# Mutating an Antibody Fv Against a Helix-Turn-Helix Regulator

The target was a helix-turn-helix transcriptional regulator from Alphaproteobacteria.

Target sequence: MSLLASQCRAARALLAWSQDDLVGASKVTKSTIANFEAGKRNPYERTLDDLRAAFEAAGVEFIGAGTASPEGGAGVRLKGGA

Starting Fv, numbered sequentially along each chain: VH: DVQLQESGPSLVKPSQTLSLTCSVTGDPRLIDGLSWIRKFPGNRLEYMGYVYQDGDAEYNPSLKSRISITRDTSKNQYYLDLNSVTTEDTATYYCANLGKGYWGQGTLVTVSA VL: DIVLTQSPATLSVTPGNSVSLSCRASQSIGSYLHWYQQKSHESPRLLIKAASTLMSGIPSRFSGSGSGTDFTLSINSVETEDFGMYFCQQSYDPPFTFGGGTKLEIK

Computed backbone of the complex, before any changes:
Amino acid sequence: MSLLASQCRAARALLAWSQDDLVGASKVTKSTIANFEAGKRNPYERTLDDLRAAFEAAGVEFIGAGTASPEGGAGVRLKGGA
Amino acid sequence: DVQLQESGPSLVKPSQTLSLTCSVTGDPRLIDGLSWIRKFPGNRLEYMGYVYQDGDAEYNPSLKSRISITRDTSKNQYYLDLNSVTTEDTATYYCANLGKGYWGQGTLVTVSA
Amino acid sequence: DIVLTQSPATLSVTPGNSVSLSCRASQSIGSYLHWYQQKSHESPRLLIKAASTLMSGIPSRFSGSGSGTDFTLSINSVETEDFGMYFCQQSYDPPFTFGGGTKLEIK
């Protein structure tokens, strides 16, 4: 399941991370993150996976569209009630 | 659905620039970027490069000095320019979105004096 | 560049028998390996994405396995429509290279 730009912005907000914090955690460049979050371009699949993995390692859980919430869209949440 | 189709000359002389167009029809929102791939005689496939939806491009280093990939969003078209061609550039050229598995039908370009 | 080495170069099989095609990467690529079929005068057709995910509309006799450096495409009970070229392709690091191909032909 591919990470959405809106999920990336939301996950950063949950962690109180700047884009620079995400650079440090993911090793994805700031320009790539900024362009992705602004909707200017999608990076290739492994880059999206690297961003997702950095968030998951920090305790974020991603919710795909149509999962666990019958009427909900895509979203994120912290694991284990953290 | 999306359909991709290559167009351009089938014969190019050595030292000239090979110029091809990829036209996208159907729902263009399903294409977030585009690759060019070529197949040589003998069935070898080569990834040539990619252009992002914002027009920025990345190229195979083996072609970097000779290749340009661009797009025109108003026409839903993508372009390949390959400079200073030789007979070794004879191939069938495809435009594709590799992530979603969309491919054009390919166009054979022969480089011959 | 990541080199993908496919073997064998040619595989002769009687319809109804099963085959396995190999793709080896010059470095670990996780599961970022894809399998294509290309028949004469046709465009490549994506069969398997991410090493093992069968694409919609592809017969269940096709399957993929492997991760890291060693990948396998399996065709259970080959049908006459399956003959042609098979390519692996990596999406780990650009340039997103292809293997040299395996020709599947009738024995």

All structures and binding changes described here were predicted by a computational model, and none was measured.

## Round 1

Heavy Q53G and E58D were combined with light Y92H. Heavy Gln53 had hydrogen-bonded to the backbone of target Gly39 and Lys40, light Tyr92 had lain against target Arg46, and heavy Glu58 had no stable contact. The predicted effect on binding was unfavorable, and the starting Fv remained the working design. The variant could not be placed reliably, so its contacts offered no explanation.

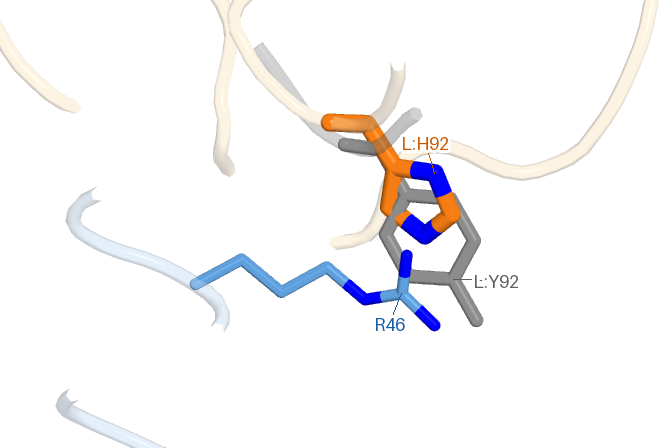
Light Y92H beside target Arg46, with the old side chain in gray, the new one in orange and the target in blue. In every panel, a dashed line is a polar contact in that particular model; the discussion ignores those that don't recur across predictions.

## Round 2

The light chain received Y92T, D93T and F96W. Tyr92 had contacted target Arg46, Asp93 had formed a salt bridge with it, and Phe96 had rested on target Tyr44. With these mutations, the Fv was predicted to bind less tightly, and they were dropped. No dependable pose emerged, although removing both a ring and a negative charge from around Arg46 was a plausible cause.

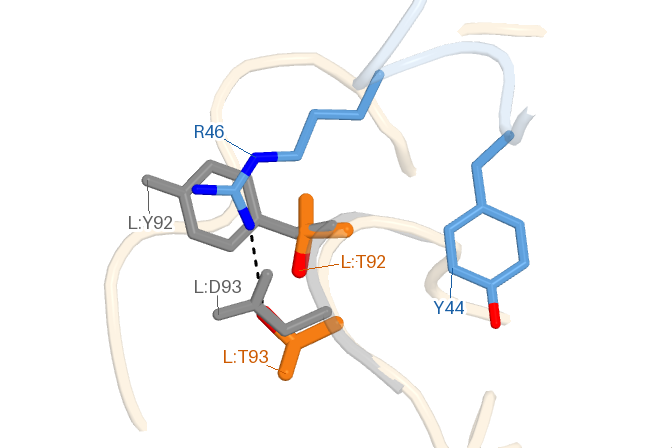
Light Y92T and D93T with target Tyr44 and Arg46.

## Round 3

Heavy Q53Y accompanied light Y32E and K49G. Heavy Gln53 had lain along target Lys40 and Arg41, light Tyr32 had touched target Arg46 and Asp49, and light Lys49 had paired with target Glu45. The set weakened modelled binding and was discarded. Its pose was uncertain, but adding an acid and removing a base near two target carboxylates may have been costly.

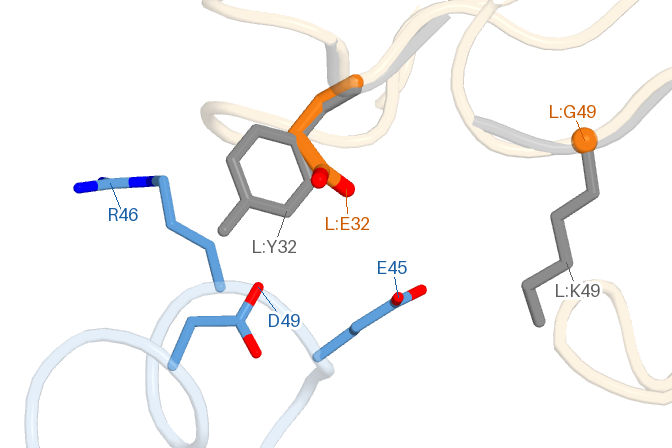
Light Y32E and K49G, overlaid on the earlier pose, near target Glu45, Arg46 and Asp49.

## Round 4

Heavy I31A and G99Q were introduced with light S91E. Neither heavy residue had held a steady contact, and light Ser91 had only grazed target Tyr44 and Arg46. The computed effect was favorable, and this variant became the working design.

Heavy Ala31 packed against target Arg41 and made a backbone-to-backbone hydrogen bond with Asn42. Heavy Gln99 bonded to the backbone of target Asn42 and Pro43, and light Glu91 lay against target Tyr44. Heavy Asp54 exchanged its packing on target Arg41 for a hydrogen bond to Asn35, while light Lys49 lost its salt bridge. The smaller alanine probably let the backbones approach as glutamine supplied a polar reach that glycine lacked, though the contributions were not separated.

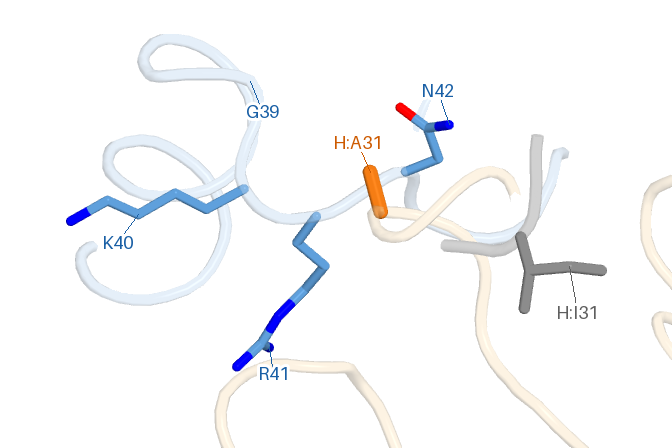
Heavy I31A beside target Gly39 to Asn42, with the old binder overlaid on the new pose.

## Round 5

Heavy Y52F and D54M altered two neighbors of target Arg41. Tyr52 had packed against it, while Asp54 had paired with its charge and hydrogen-bonded to target Asn35. With both mutations, the Fv was expected to bind far less tightly, and neither was kept. No reliable pose was found. Methionine cannot form a salt bridge, which made it the likelier culprit.

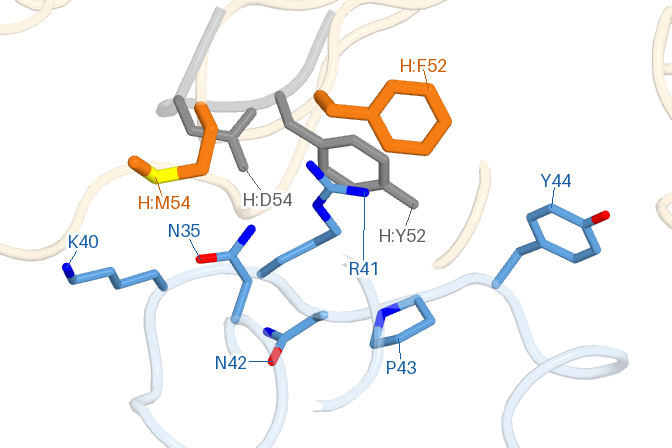
Heavy Y52F and D54M, overlaid on the earlier pose, near target Asn35 and Lys40 to Tyr44.

## Round 6

Heavy R29D replaced a residue without a stable contact, and light F96Y added a hydroxyl to a ring touching target Tyr44. The pair strengthened predicted binding and entered the working design. Heavy Asp29 hydrogen-bonded to target Asn42, light Tyr96 kept its place on Tyr44, and heavy Gln99 now packed there too. An acid may have suited the target's basic Lys40–Arg41 stretch better than arginine had, but neither mutation was tested alone.

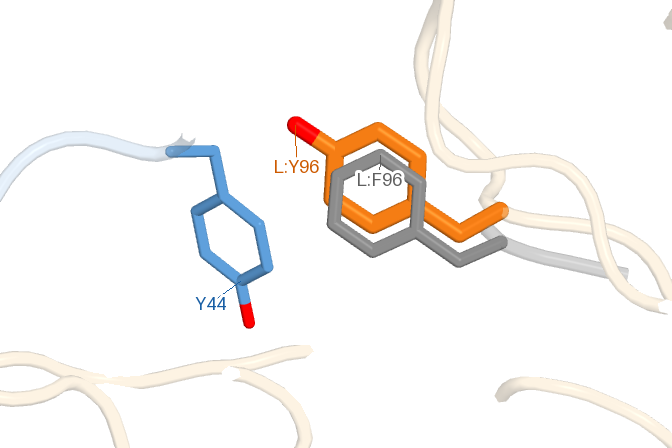
Light F96Y beside target Tyr44.

## Round 7

Heavy A31I and Q99G and light E91S restored three starting residues. Heavy Ala31 and Gln99 had bonded to the backbone of target Asn42, and light Glu91 had contacted target Tyr44. The predicted effect was strongly unfavorable, so the working design stood. The variant had no trustworthy pose, suggesting that the round 6 mutations could not substitute for these contacts.

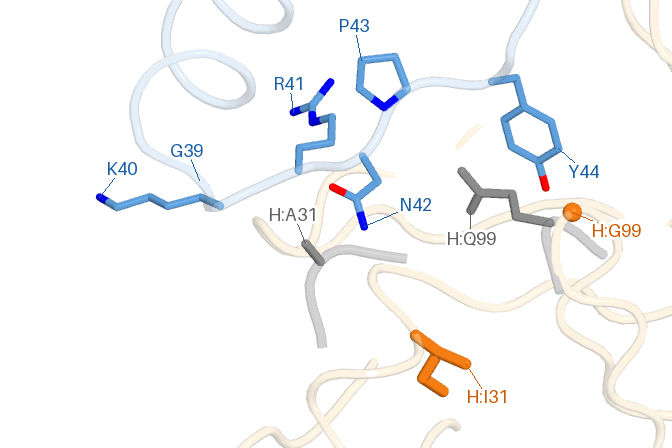
Heavy A31I and Q99G, overlaid on the earlier pose, along target Gly39 to Tyr44.

## Round 8

Heavy D29Y, A31P and D56N came with light Y32W. Heavy Asp29 and Ala31 had bonded to target Asn42, heavy Asp56 had paired with target Arg41, and light Tyr32 had bonded to target Asp49. With this set, the Fv was modelled as binding much less tightly, and it was rejected. The pose was unresolved. Proline lacks a backbone amide hydrogen and asparagine lacks a charge, so several interactions may have failed together.

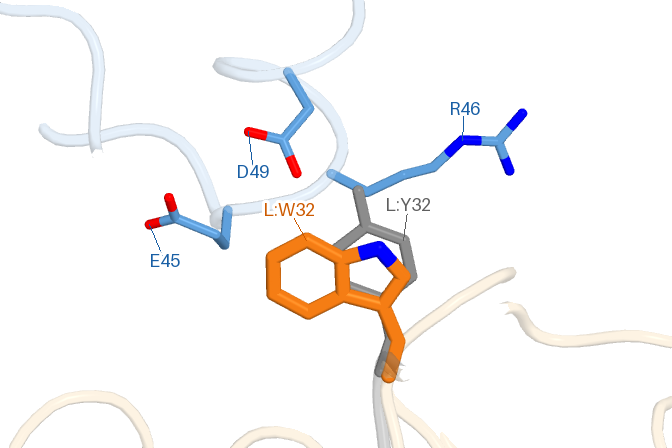
Light Y32W, overlaid on the earlier pose, near target Glu45, Arg46 and Asp49.

## Round 9

Heavy Q53G and Q99N were paired with light E91S. Heavy Gln53 by now had no steady contact, whereas heavy Gln99 had bonded to the target backbone and, like light Glu91, touched target Tyr44. The mutations weakened computed binding and were not retained.

Heavy Asn99 still met Tyr44 but made neither backbone bond, probably because it was one methylene shorter. Heavy Gly53 and light Ser91 only brushed the target. Nearby contacts also shifted: heavy Tyr52 lost a bond to the backbone of target Asn42, and heavy Asp54 traded its bond to target Asn35 for a backbone bond to Lys40.

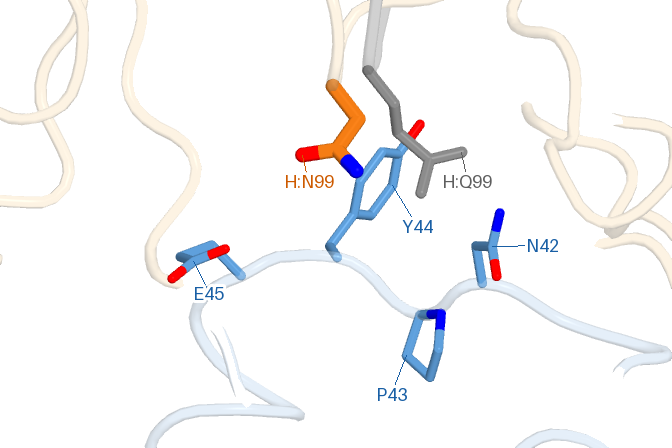
Heavy Q99N beside target Asn42 to Glu45.

## Round 10

Heavy Q53S and Q99G changed two glutamines, of which only Gln99 had steadily engaged the target, at Asn42, Pro43 and Tyr44. The modelled effect was markedly unfavorable, and the pair was set aside. Although no pose could be trusted, losing the side chain at heavy position 99 was the simplest explanation.

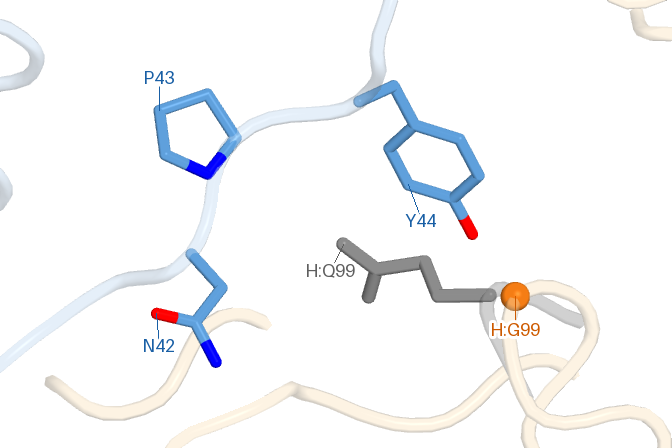
Heavy Q99G, overlaid on the earlier pose, near target Asn42, Pro43 and Tyr44.

## Round 11

Heavy Y52F, Q53R and D54R were tried with light Y96F. Heavy Tyr52 had contacted target Arg41 and Asn42, heavy Asp54 had paired with Arg41, and light Tyr96 had touched target Tyr44. Heavy Gln53 had no regular partner. With these mutations, the Fv was predicted to bind far less tightly, and none was adopted. Its placement was uncertain, but two new arginines near Arg41 probably replaced attraction with repulsion.

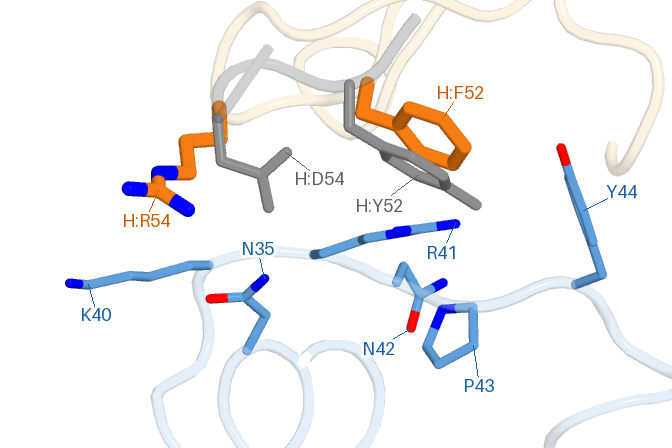
Heavy Y52F and D54R with target Asn35 and Lys40 to Tyr44.

## Round 12

The light chain received Y32R, E91T and Y96M. Tyr32 had spanned target Glu45, Arg46 and Asp49, while Glu91 and Tyr96 had both met target Tyr44. The set greatly weakened predicted binding and was abandoned.

Light Arg32 formed a salt bridge with target Glu45 and a hydrogen bond to target Ser2, but reached neither Arg46 nor Asp49. Light Met96 still packed against Tyr44, whereas Thr91 scarcely touched it. The new charge pair apparently could not offset the lost packing and the lost bond to Asp49.

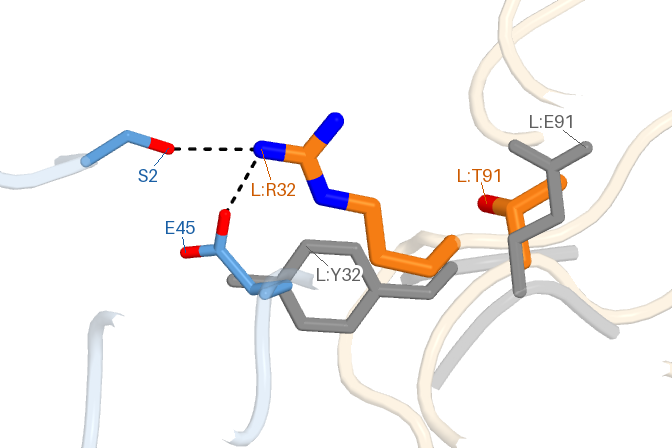
Light Y32R and E91T near target Ser2 and Glu45, with the old binder overlaid on the new pose.

## Round 13

Heavy S35L and light Y92W enlarged two side chains. Heavy Ser35 had grazed target Tyr44, and light Tyr92 had held target Arg46 through packing and a backbone hydrogen bond. The computed effect was strongly unfavorable, leaving the working design unchanged. Crowding at either site was possible, but there was no reliable pose to confirm it.

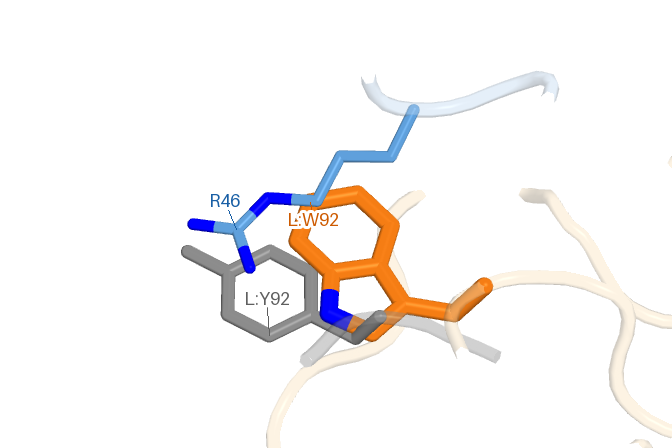
Light Y92W beside target Arg46.

## Round 14

Heavy A31I and Q99G again replaced two residues bonded to the backbone of target Asn42, this time with light Glu91 left in place. With this pair, the Fv was expected to bind much less tightly, and both were discarded. No convincing pose emerged. Light Glu91 evidently could not compensate, which supported a central role for one or both heavy residues.

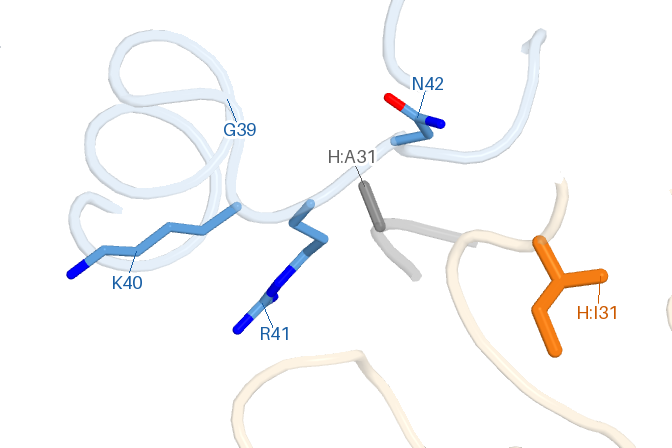
Heavy A31I, overlaid on the earlier pose, beside target Gly39 to Asn42.

## Round 15

Heavy Q53L, at a position without steady contact, joined light Y32S and D93G. Light Tyr32 had covered target Glu45, Arg46 and Asp49, and light Asp93 had paired with Arg46. The mutations sharply weakened modelled binding and were dropped. The pose was indeterminate, but serine and glycine were probably too small to maintain the light chain's hold on this helix.

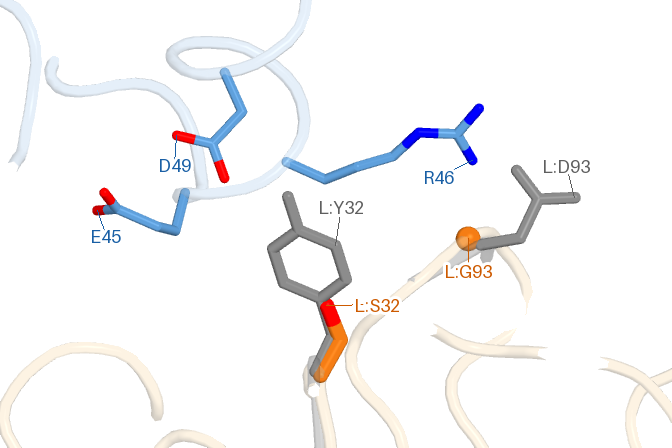
Light Y32S and D93G, overlaid on the earlier pose, near target Glu45, Arg46 and Asp49.

## Round 16

Heavy L30T and G33A were combined with light Y92H. Of the old residues, only light Tyr92 had a stable partner, target Arg46. The predicted effect was favorable, and all three joined the working design.

Heavy Ala33 brought its methyl group against target Tyr44, while heavy Thr30 made no steady contact. Light His92 preserved the packing and backbone bond to Arg46 and added another hydrogen bond to it. Either new contact could have contributed. Y92H had also appeared in round 1, showing that a rejected set need not rule out each of its members.

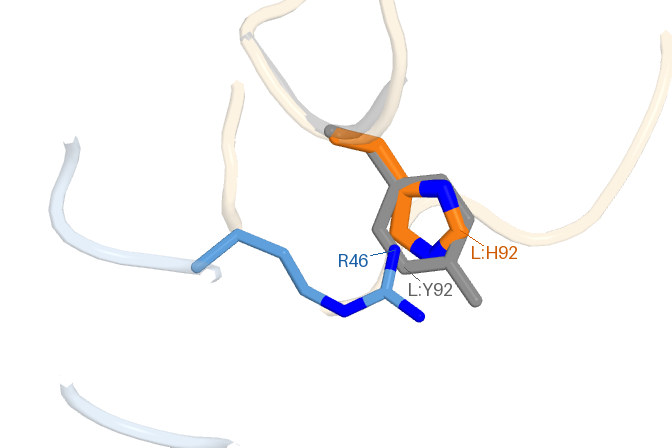
Light Y92H beside target Arg46.

## Round 17

The heavy chain received L34Y, Y52F, Q53G and E58N. Only Tyr52 had consistently touched the target, packing against Arg41 and Asn42 and bonding to the latter's backbone. The set strengthened computed binding and was carried forward.

Heavy Phe52 gave up that hydrogen bond and packed against target Arg41, Pro43 and Tyr44, while heavy Asp54 regained its packing on Arg41. The other three new residues made no steady contact. Removing the hydroxyl may have let the ring settle against the proline and tyrosine, although indirect effects on loop shape could not be excluded.

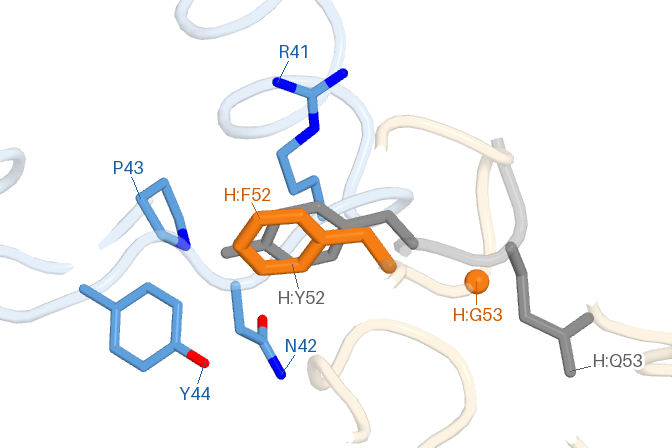
Heavy Y52F and Q53G beside target Arg41 to Tyr44.

## Round 18

Heavy D29P and D32W accompanied light D93R and Y96E. Both heavy aspartates had hydrogen-bonded to target Asn42, light Asp93 had paired with target Arg46, and light Tyr96 had rested on target Tyr44. With these mutations, the Fv was predicted to bind far less tightly, and the working design was retained.

Both bonds to Asn42 disappeared, although heavy Trp32 packed against it. Light Arg93 found no stable partner, and light His92 lost its backbone bond. Light Glu96 formed a salt bridge with Arg46 but left Tyr44. That replacement bridge apparently did not make up for the other losses.

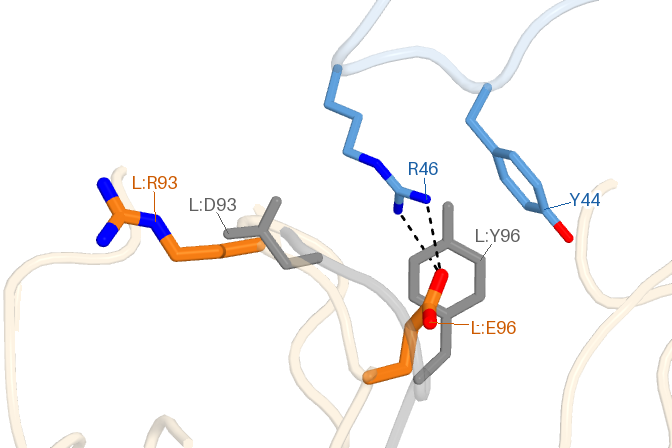
Light Y96E and D93R with target Tyr44 and Arg46.

## The final design and the target's preferences

The best design was that of round 17, which had a confidently modelled interface and far better predicted binding than the starting Fv.

Final sequence: VH: DVQLQESGPSLVKPSQTLSLTCSVTGDPDTADAYSWIRKFPGNRLEYMGYVFGDGDANYNPSLKSRISITRDTSKNQYYLDLNSVTTEDTATYYCANLQKGYWGQGTLVTVSA VL: DIVLTQSPATLSVTPGNSVSLSCRASQSIGSYLHWYQQKSHESPRLLIKAASTLMSGIPSRFSGSGSGTDFTLSINSVETEDFGMYFCQQEHDPPYTFGGGTKLEIK

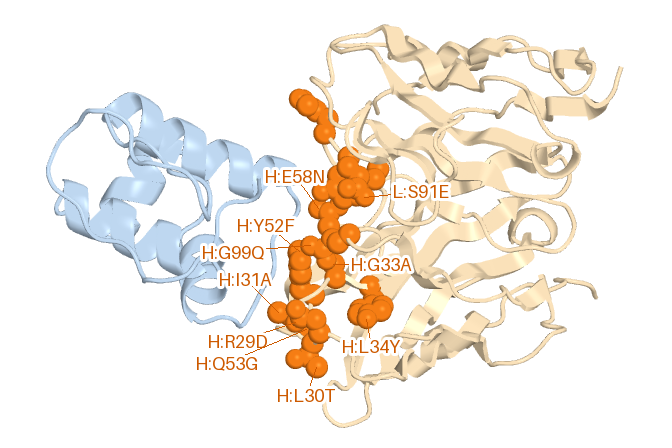
The final complex, with the target in pale blue, the binder in pale orange and side chains that differ from the start as orange spheres.

The predictions favored a heavy chain that closely followed the target loop from Lys40 to Tyr44. A small alanine at heavy 31 and a long, polar glutamine at heavy 99 bonded to its backbone. Aspartates at heavy 29 and 32 bonded to target Asn42, and those at heavy 54 and 56 matched the charge of target Arg41. Target Tyr44 was best surrounded by the rings of heavy Tyr50, heavy Phe52 and light Tyr96, together with heavy Ala33, heavy Gln99 and light Glu91. On the adjoining helix, the preferred residues were light Tyr32 across target Glu45, Arg46 and Asp49, and light His92 and Asp93 for hydrogen bonding and charge pairing with Arg46.

The predictions disfavored sets that shortened heavy 99, put isoleucine or proline at heavy 31, removed or reversed the charges facing either target arginine, or replaced light Tyr32. Because every round changed several residues, these preferences were better supported in combination than at any single position.